The target is a head-tail adaptor protein from Thermoactinomyces.

Target sequence: MAWIPMKDKIKITKLEGIDGWGEPIWGESREVKGRISEQTRIVLNQNGEEVSSRYTLYVSPKEVIRYGDKIEFTDSSGLTISGEPLSIKAIKDYGGKVILRKVSLR

Starting binder: DPNEDLRGYPKIAVNLDSAREARRFVRLVERRGIRAVMEPIPKDSKGNWEVEIAFYDEKDFLRVIMIALEEGIEFDVR

Modelled complex:
């Protein structure tokens, strides 16, 4: 089977910095294809704290996603979701090659 | 023990919302002709389950990932 299960449209906006008022400075946006799972989970954030995640995103490993980036998509009920990564992981195959990027969202 | 060093081979853990969904996932993998060791595990008191999957053939590892993606099921590699 060669059909790709990456049907969900995701908009990723790069965090360029923080202005003098503490507000994000947004850089370029791009649309990518991915797959969204809508299952509530507990994940560990960058501080090792347990936080609740409602969405999990899988994308191509070529997609560079960093903490602080803005992730936008439409969920299965038609609701527009905007959030930032809580957790970013690499999914590796048997040979250690990264084959997916897994991103947990609030 | 040198054989203990082999226990770290990658497994997949898929996360399901019920025992029924865990059983459905197991049968789906079996129907695809994938020979695997699958262990359904209750995760919490809210009825969440995981299925932990070990493989004899590394190509089947990728096939199960594709199934999980097709089904919209959250998973990890261990």
């Amino acid at each position: 089977m060669a059909w790709i299960p990456m049907k969900d449209k995701i908009k990723i906006t790069k965090l360029e910095g923080i202005d003098g008022w503490g507000e994000p400075i947004w850089g370029e946006s791009r649309e990518v294809k991915g797959r969204i799972s809508e299952q509530t989970r507990i994940v560990l954030n960058q501080n090792g704290e347990e936080v609740s995640s409602r969405y999990t995103l899988y994308v191509s490993p070529k997609e560079v996603i960093r903490y602080g980036d803005k992730i936008e998509f439409t969920d299965s009920s038609g609701l527009t979701i905007s959030g930032e990564p809580l957790s970013i992981k690499a999914i590796k195959d048997y040979g250690g090659k990264v084959i997916l990027r897994k991103v947990s969202l609030r | 023990d040198p054989n203990e060093d082999l226990r770290g081979y990658p497994k997949i853990a898929v996360n399901l919302d019920s025992a029924r969904e865990a059983r459905r996932f197991v049968r789906l993998v079996e129907r695809r002709g994938i020979r695997a060791v699958m262990e359904p595990i209750p995760k919490d008191s809210k009825g969440n389950w995981e299925v932990e999957i070990a493989f004899y053939d590394e190509k089947d590892f990728l096939r199960v990932i594709m199934i999980a993606l097709e089904e919209g099921i959250e998973f990890d590699v261990r």

All structures and binding effects here are model predictions, and experiments might show something different.

## Mutant 1: K46N and D57S

Problem: Binder loop residues K46 and D57 have no steady hold on the target. What do K46N and D57S do?

Solution: The pair is predicted to be harmless, and is not kept. S57 only grazes target Y94, and N46 makes no lasting contact.

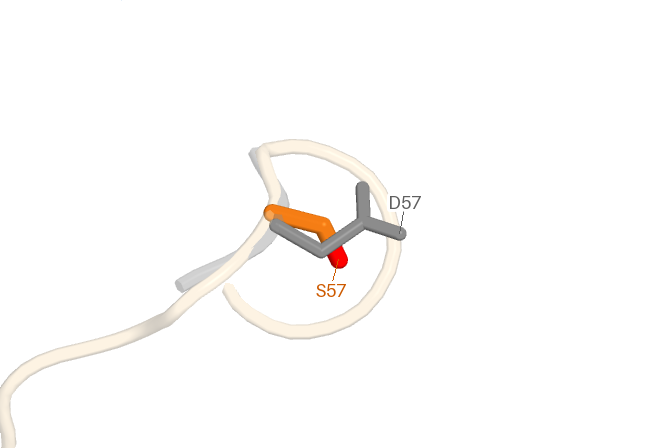
D57S has no target residue near enough to draw; close-ups show old side chains in gray, new ones in orange and target residues in blue. Dashes in these pictures mark polar contacts in a single prediction; only those that persist from model to model count as bonds in the text.

## Mutant 2: I73L

Problem: Binder loop residue I73 brushes target S37 and Q39. Does I73L matter?

Solution: It is predicted to strengthen binding, giving the best design so far. L73 also brushes target Y58, and binder M66 now rests against target W3. Leucine's later branch point may suit this loop.

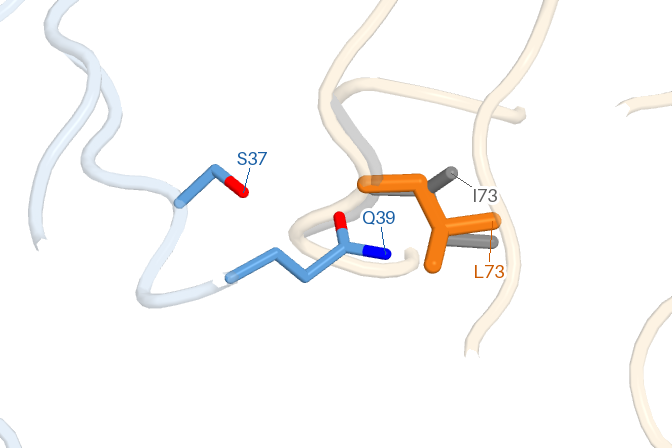
I73L beside target S37 and Q39.

## Mutant 3: E71R and V77P

Problem: Binder E71, in helix 3, grazes target R35, while V77, in strand 4, grazes target I91 and K92. How do E71R and V77P fare?

Solution: They rank far lower. P77 nestles against target I91, but proline lacks a backbone NH and may distort the strand. R71 could also be repelled by target R35, so either edit may be responsible.

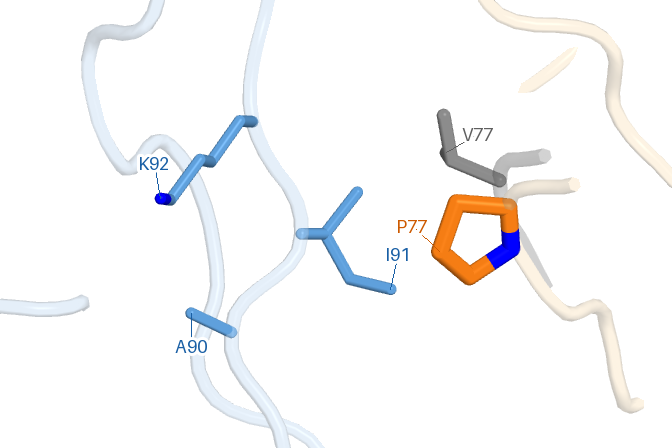
V77P with target A90, I91 and K92.

## Mutant 4: D57S and G72A

Problem: Binder D57 has no steady contact, and loop residue G72 makes a backbone hydrogen bond to target S37. What follows from D57S with G72A?

Solution: The predicted effect is positive, and both edits are carried forward. A72 keeps the bond, and S57 skims target Y94. Alanine may stiffen the loop, though G72A is not tested alone.

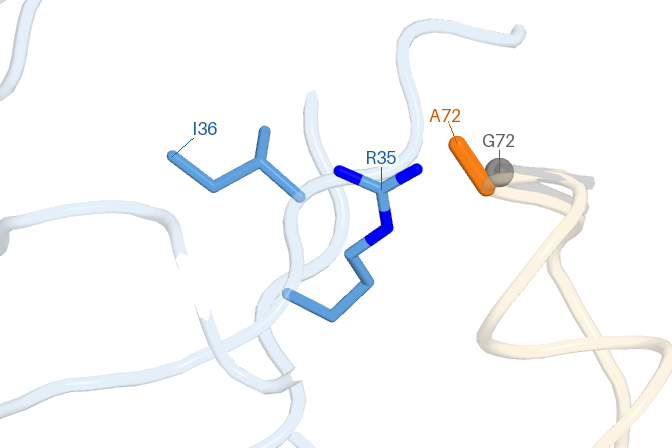
G72A near target R35 and I36.

## Mutant 5: F61E and L69F

Problem: In binder helix 3, F61 lies against target D93 and Y94. L69 contacts target I4, R35 and Y58, with a backbone hydrogen bond to R35. What happens with F61E and L69F?

Solution: Together they are predicted to be very harmful, leaving no reliable bound arrangement. Glutamate may be repelled by target D93, and phenylalanine may overfill leucine's space.

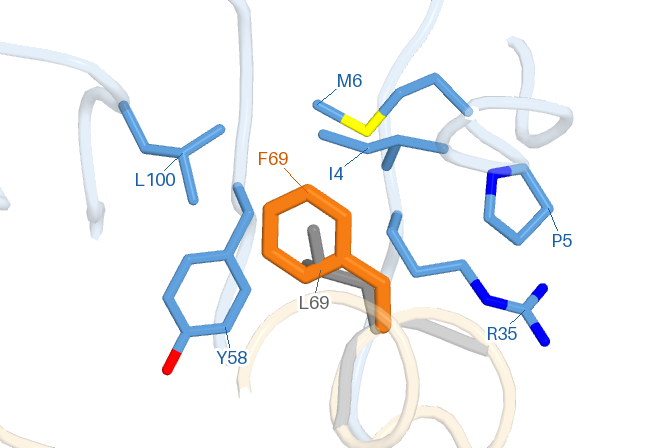
L69F among target I4, P5, M6, R35, Y58 and L100.

## Mutant 6: L69N and E74L

Problem: Binder loop residue E74 forms salt bridges with target R41 and K102, touches target T56, and makes backbone hydrogen bonds to target S37 and Q39. How does E74L fare alongside L69N, at the leucine facing target Y58?

Solution: Binding is predicted to weaken sharply, and the binder cannot be placed with confidence. Losing a hydrophobic anchor and a charge together may be too much.

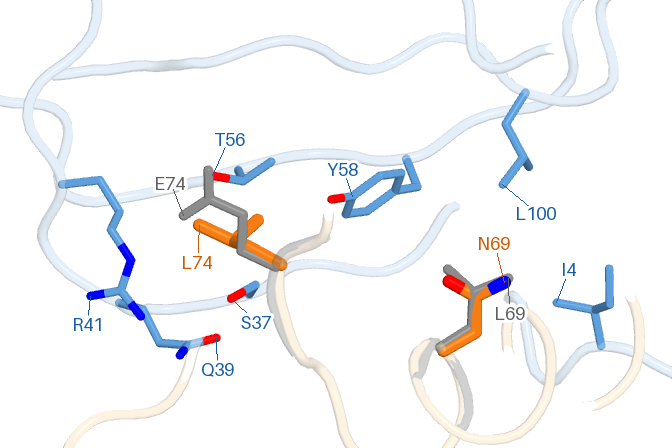
E74L and L69N with target I4, S37, Q39, R41, T56, Y58 and L100.

## Mutant 7: F61Q

Problem: The ring of binder F61 sits against target D93 and Y94. What does F61Q do alone?

Solution: It is predicted to impair binding. Q61 only skims those residues, suggesting that this target loop favors a broad, flat partner.

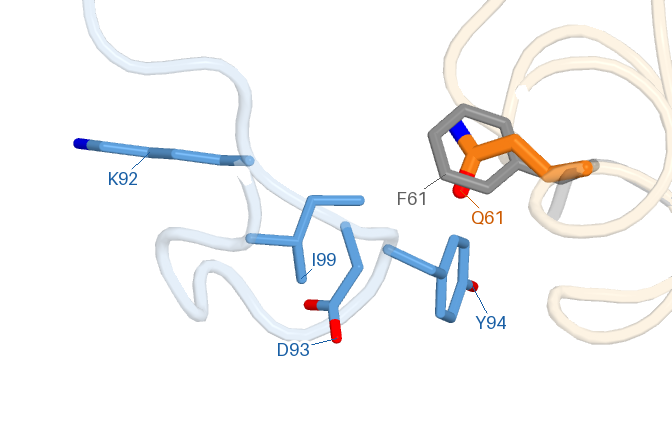
F61Q facing target K92, D93, Y94 and I99.

## Mutant 8: E74M

Problem: Binder E74 pairs its charge with target R41 and K102. What is the effect of E74M?

Solution: The ranking hardly moves, and the edit is not kept. M74 loses the salt bridges but retains the backbone bonds and packing. Binder L16 and N48 gain contacts with target R41, while binder V77 leaves target I91. The charge appears dispensable.

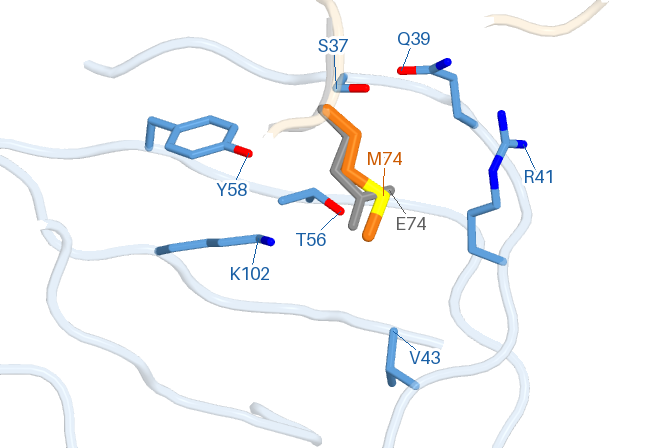
E74M among target S37, Q39, R41, T56, Y58 and K102.

## Mutant 9: P10V

Problem: Binder loop residue P10 leans on target Y94. How does P10V compare?

Solution: It is predicted to be harmless, and P10 stays. Valine touches the same tyrosine, so a small nonpolar side chain seems sufficient.

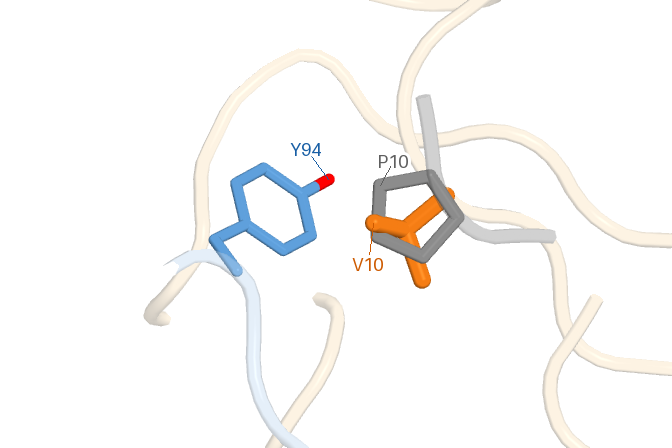
P10V beside target Y94.

## Mutant 10: N15D and A72S

Problem: Binder N15, in strand 1, touches target R41 and makes a backbone hydrogen bond to target Q39. Binder A72 makes one to target S37. What do N15D and A72S bring?

Solution: The predicted effect is negative. D15 adds a salt bridge to target R41, but S72 trades its bond to target S37 for one to target R35. The lost backbone bond may outweigh the gains.

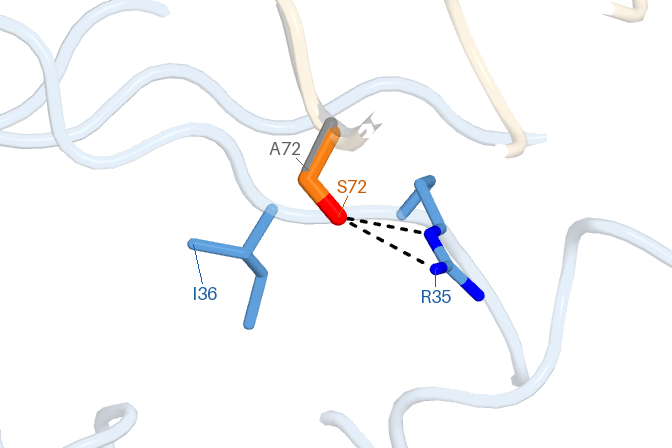
A72S near target R35 and I36.

## Mutant 11: I65Y

Problem: Binder I65, in helix 3, lightly contacts target I91, I99 and L100. What happens with I65Y?

Solution: It is predicted to impair binding severely, and no dependable complex emerges. Tyrosine is probably too bulky or too polar for this hydrophobic spot.

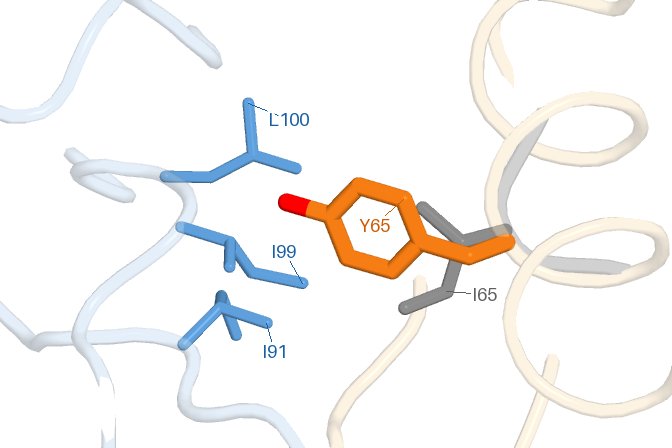
I65Y facing target I91, I99 and L100.

## Mutant 12: E4Q and E70D

Problem: Binder E4, in helix 1, has no steady contact. E70, in helix 3, touches target P5 and makes a backbone hydrogen bond to target R35. How do E4Q and E70D fare?

Solution: They rank lower. Q4 stays clear of the target, while D70 shifts to target I4 and swaps the backbone bond for a salt bridge with target R35. Aspartate's weaker preference for helices may contribute.

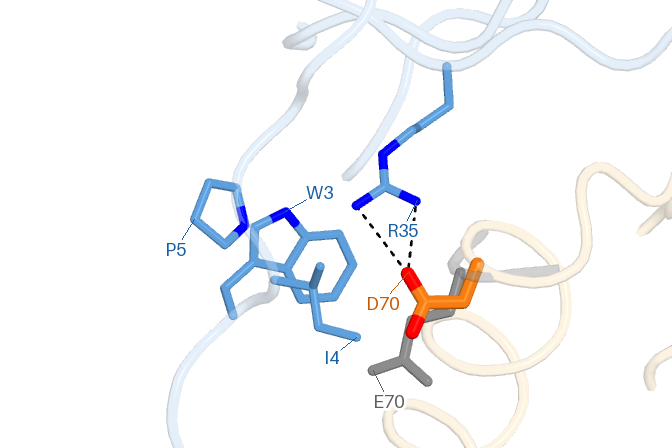
E70D with target W3, I4, P5 and R35.

## Mutant 13: F61Y and E74D

Problem: Binder F61 meets target D93 and Y94, and binder E74 bridges to target R41 and K102. What follows from F61Y with E74D?

Solution: The pair is predicted to improve binding and becomes the best design so far. Y61 stays against target Y94 and hydrogen-bonds to the backbone of target K92. D74 keeps its salt bridges and backbone bonds, packs less, and adds a hydrogen bond to target Y58. Either new bond could account for the gain.

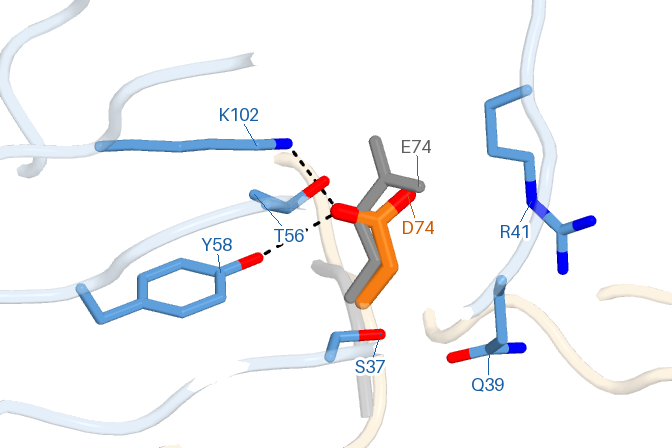
E74D among target S37, Q39, R41, T56, Y58 and K102.

## Mutant 14: L16E

Problem: Binder L16, in strand 1, brushes target Q39 and R41. Does L16E matter?

Solution: The predicted effect is neutral, so L16 stays. E16 only grazes target Q39 and forms no salt bridge with target R41.

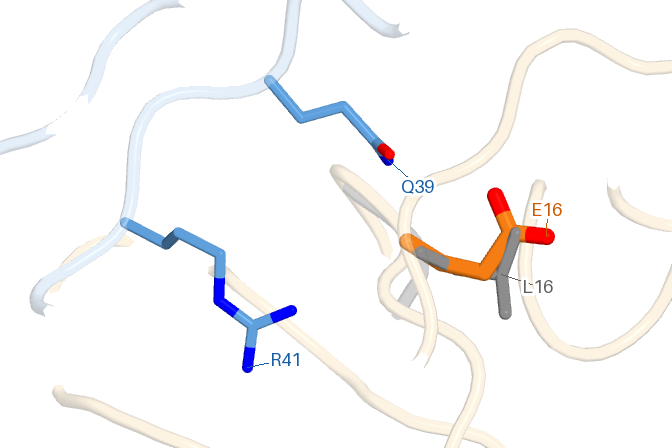
L16E near target Q39 and R41.

## Mutant 15: F55H and E58N

Problem: Binder loop residue F55 skims target Y94. Binder E58, in helix 3, rests on that tyrosine and hydrogen-bonds to its backbone, close to the like charge of target D93. What do F55H and E58N do?

Solution: They are predicted to weaken binding greatly. The binder sits differently, and neither new residue holds the target. Losing the grip on Y94 probably outweighs any relief from charge repulsion.

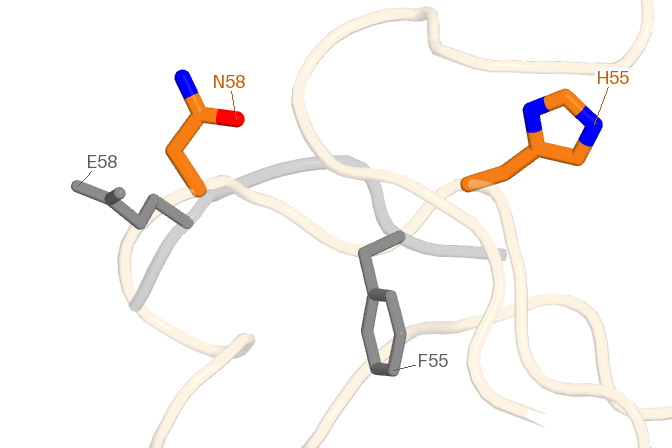
E58N and F55H, with no target residue near enough to draw.

## Mutant 16: K46N

Problem: Binder K46 has no steady target contact. What does K46N do by itself?

Solution: It ranks about level and is not adopted. N46 likewise stays off the interface.

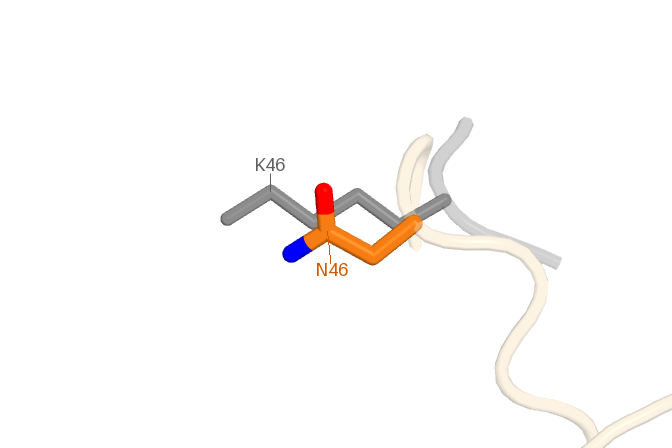
K46N, with no target residue near enough to draw.

## Mutant 17: Y61I

Problem: Binder Y61 touches target Y94 and bonds to the backbone of target K92. How does Y61I compare?

Solution: It is predicted to be harmful. I61 loses both contacts, and binder E58 loses its hydrogen bond to target Y94. Hydrophobicity alone seems insufficient without a ring's reach.

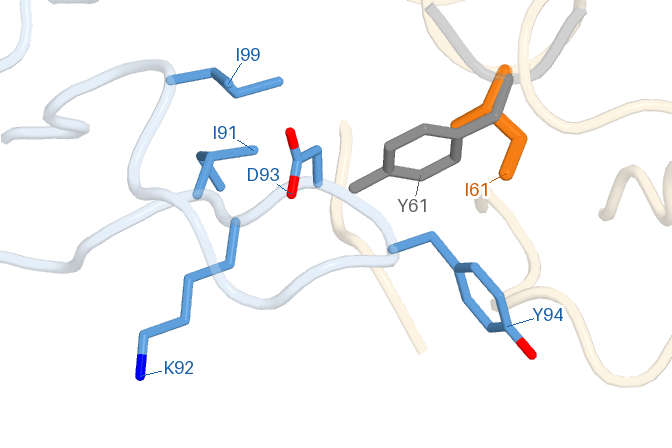
Y61I facing target I91, K92, D93, Y94 and I99.

## Mutant 18: I41T and K46N

Problem: Neither binder I41, in strand 2, nor K46 holds the target. What is the effect of I41T with K46N?

Solution: Predicted binding is essentially unchanged, and neither edit is kept. Both new residues remain outside the interface.

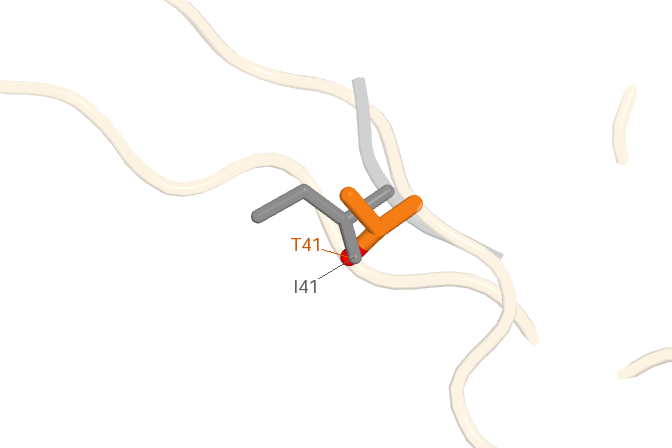
I41T, with no target residue near enough to draw.

## Mutant 19: F55Q and L73V

Problem: Binder F55 grazes target Y94, and binder L73 grazes target S37, Q39 and Y58. How do F55Q and L73V fare?

Solution: The mutant ranks lower. The same light contacts persist, so they do not explain the drop. Smaller or more polar side chains may support the binder's own fold less well.

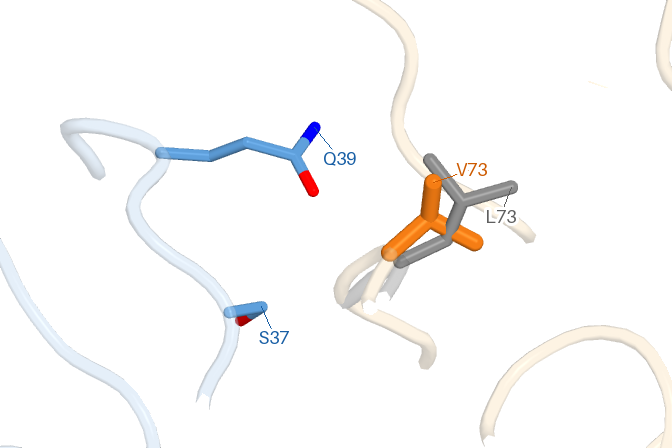
L73V beside target S37 and Q39.

## What this target wants

The best design overall is mutant 13, carrying D57S, F61Y, G72A, I73L and E74D. It ranks far above the start, with a confidently predicted interface.

Final binder: DPNEDLRGYPKIAVNLDSAREARRFVRLVERRGIRAVMEPIPKDSKGNWEVEIAFYSEKDYLRVIMIALEEALDFDVR

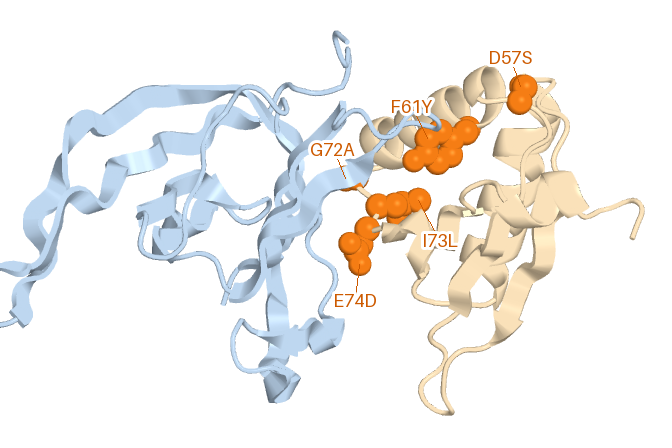
The final complex, with the target pale blue, the binder pale orange and side chains changed from the start as orange spheres.

Around target K92 to Y94, the predictions favor an aromatic ring at binder position 61, with tyrosine in the best design. They also favor retaining binder F55 and E58, and accept proline or valine at position 10.

Along target R35 to Q39, they favor preserving the backbone hydrogen bonds from binder positions 69, 70, 72 and 74, with alanine at 72 and leucine at 73. Aspartate at 74 complements target R41, Y58 and K102, though methionine does about as well as glutamate. Binder F75 and D76, never edited, add further contacts with target K102.

Facing target Y58, I91 and L100, the predictions favor moderately sized aliphatic residues, as in binder I65, L69 and V77. They argue against tyrosine at 65, losing the ring at 61, and trading backbone bonds for new side-chain contacts. Proline at 77 and replacements at 69 are also suspect, although these appear only alongside other edits.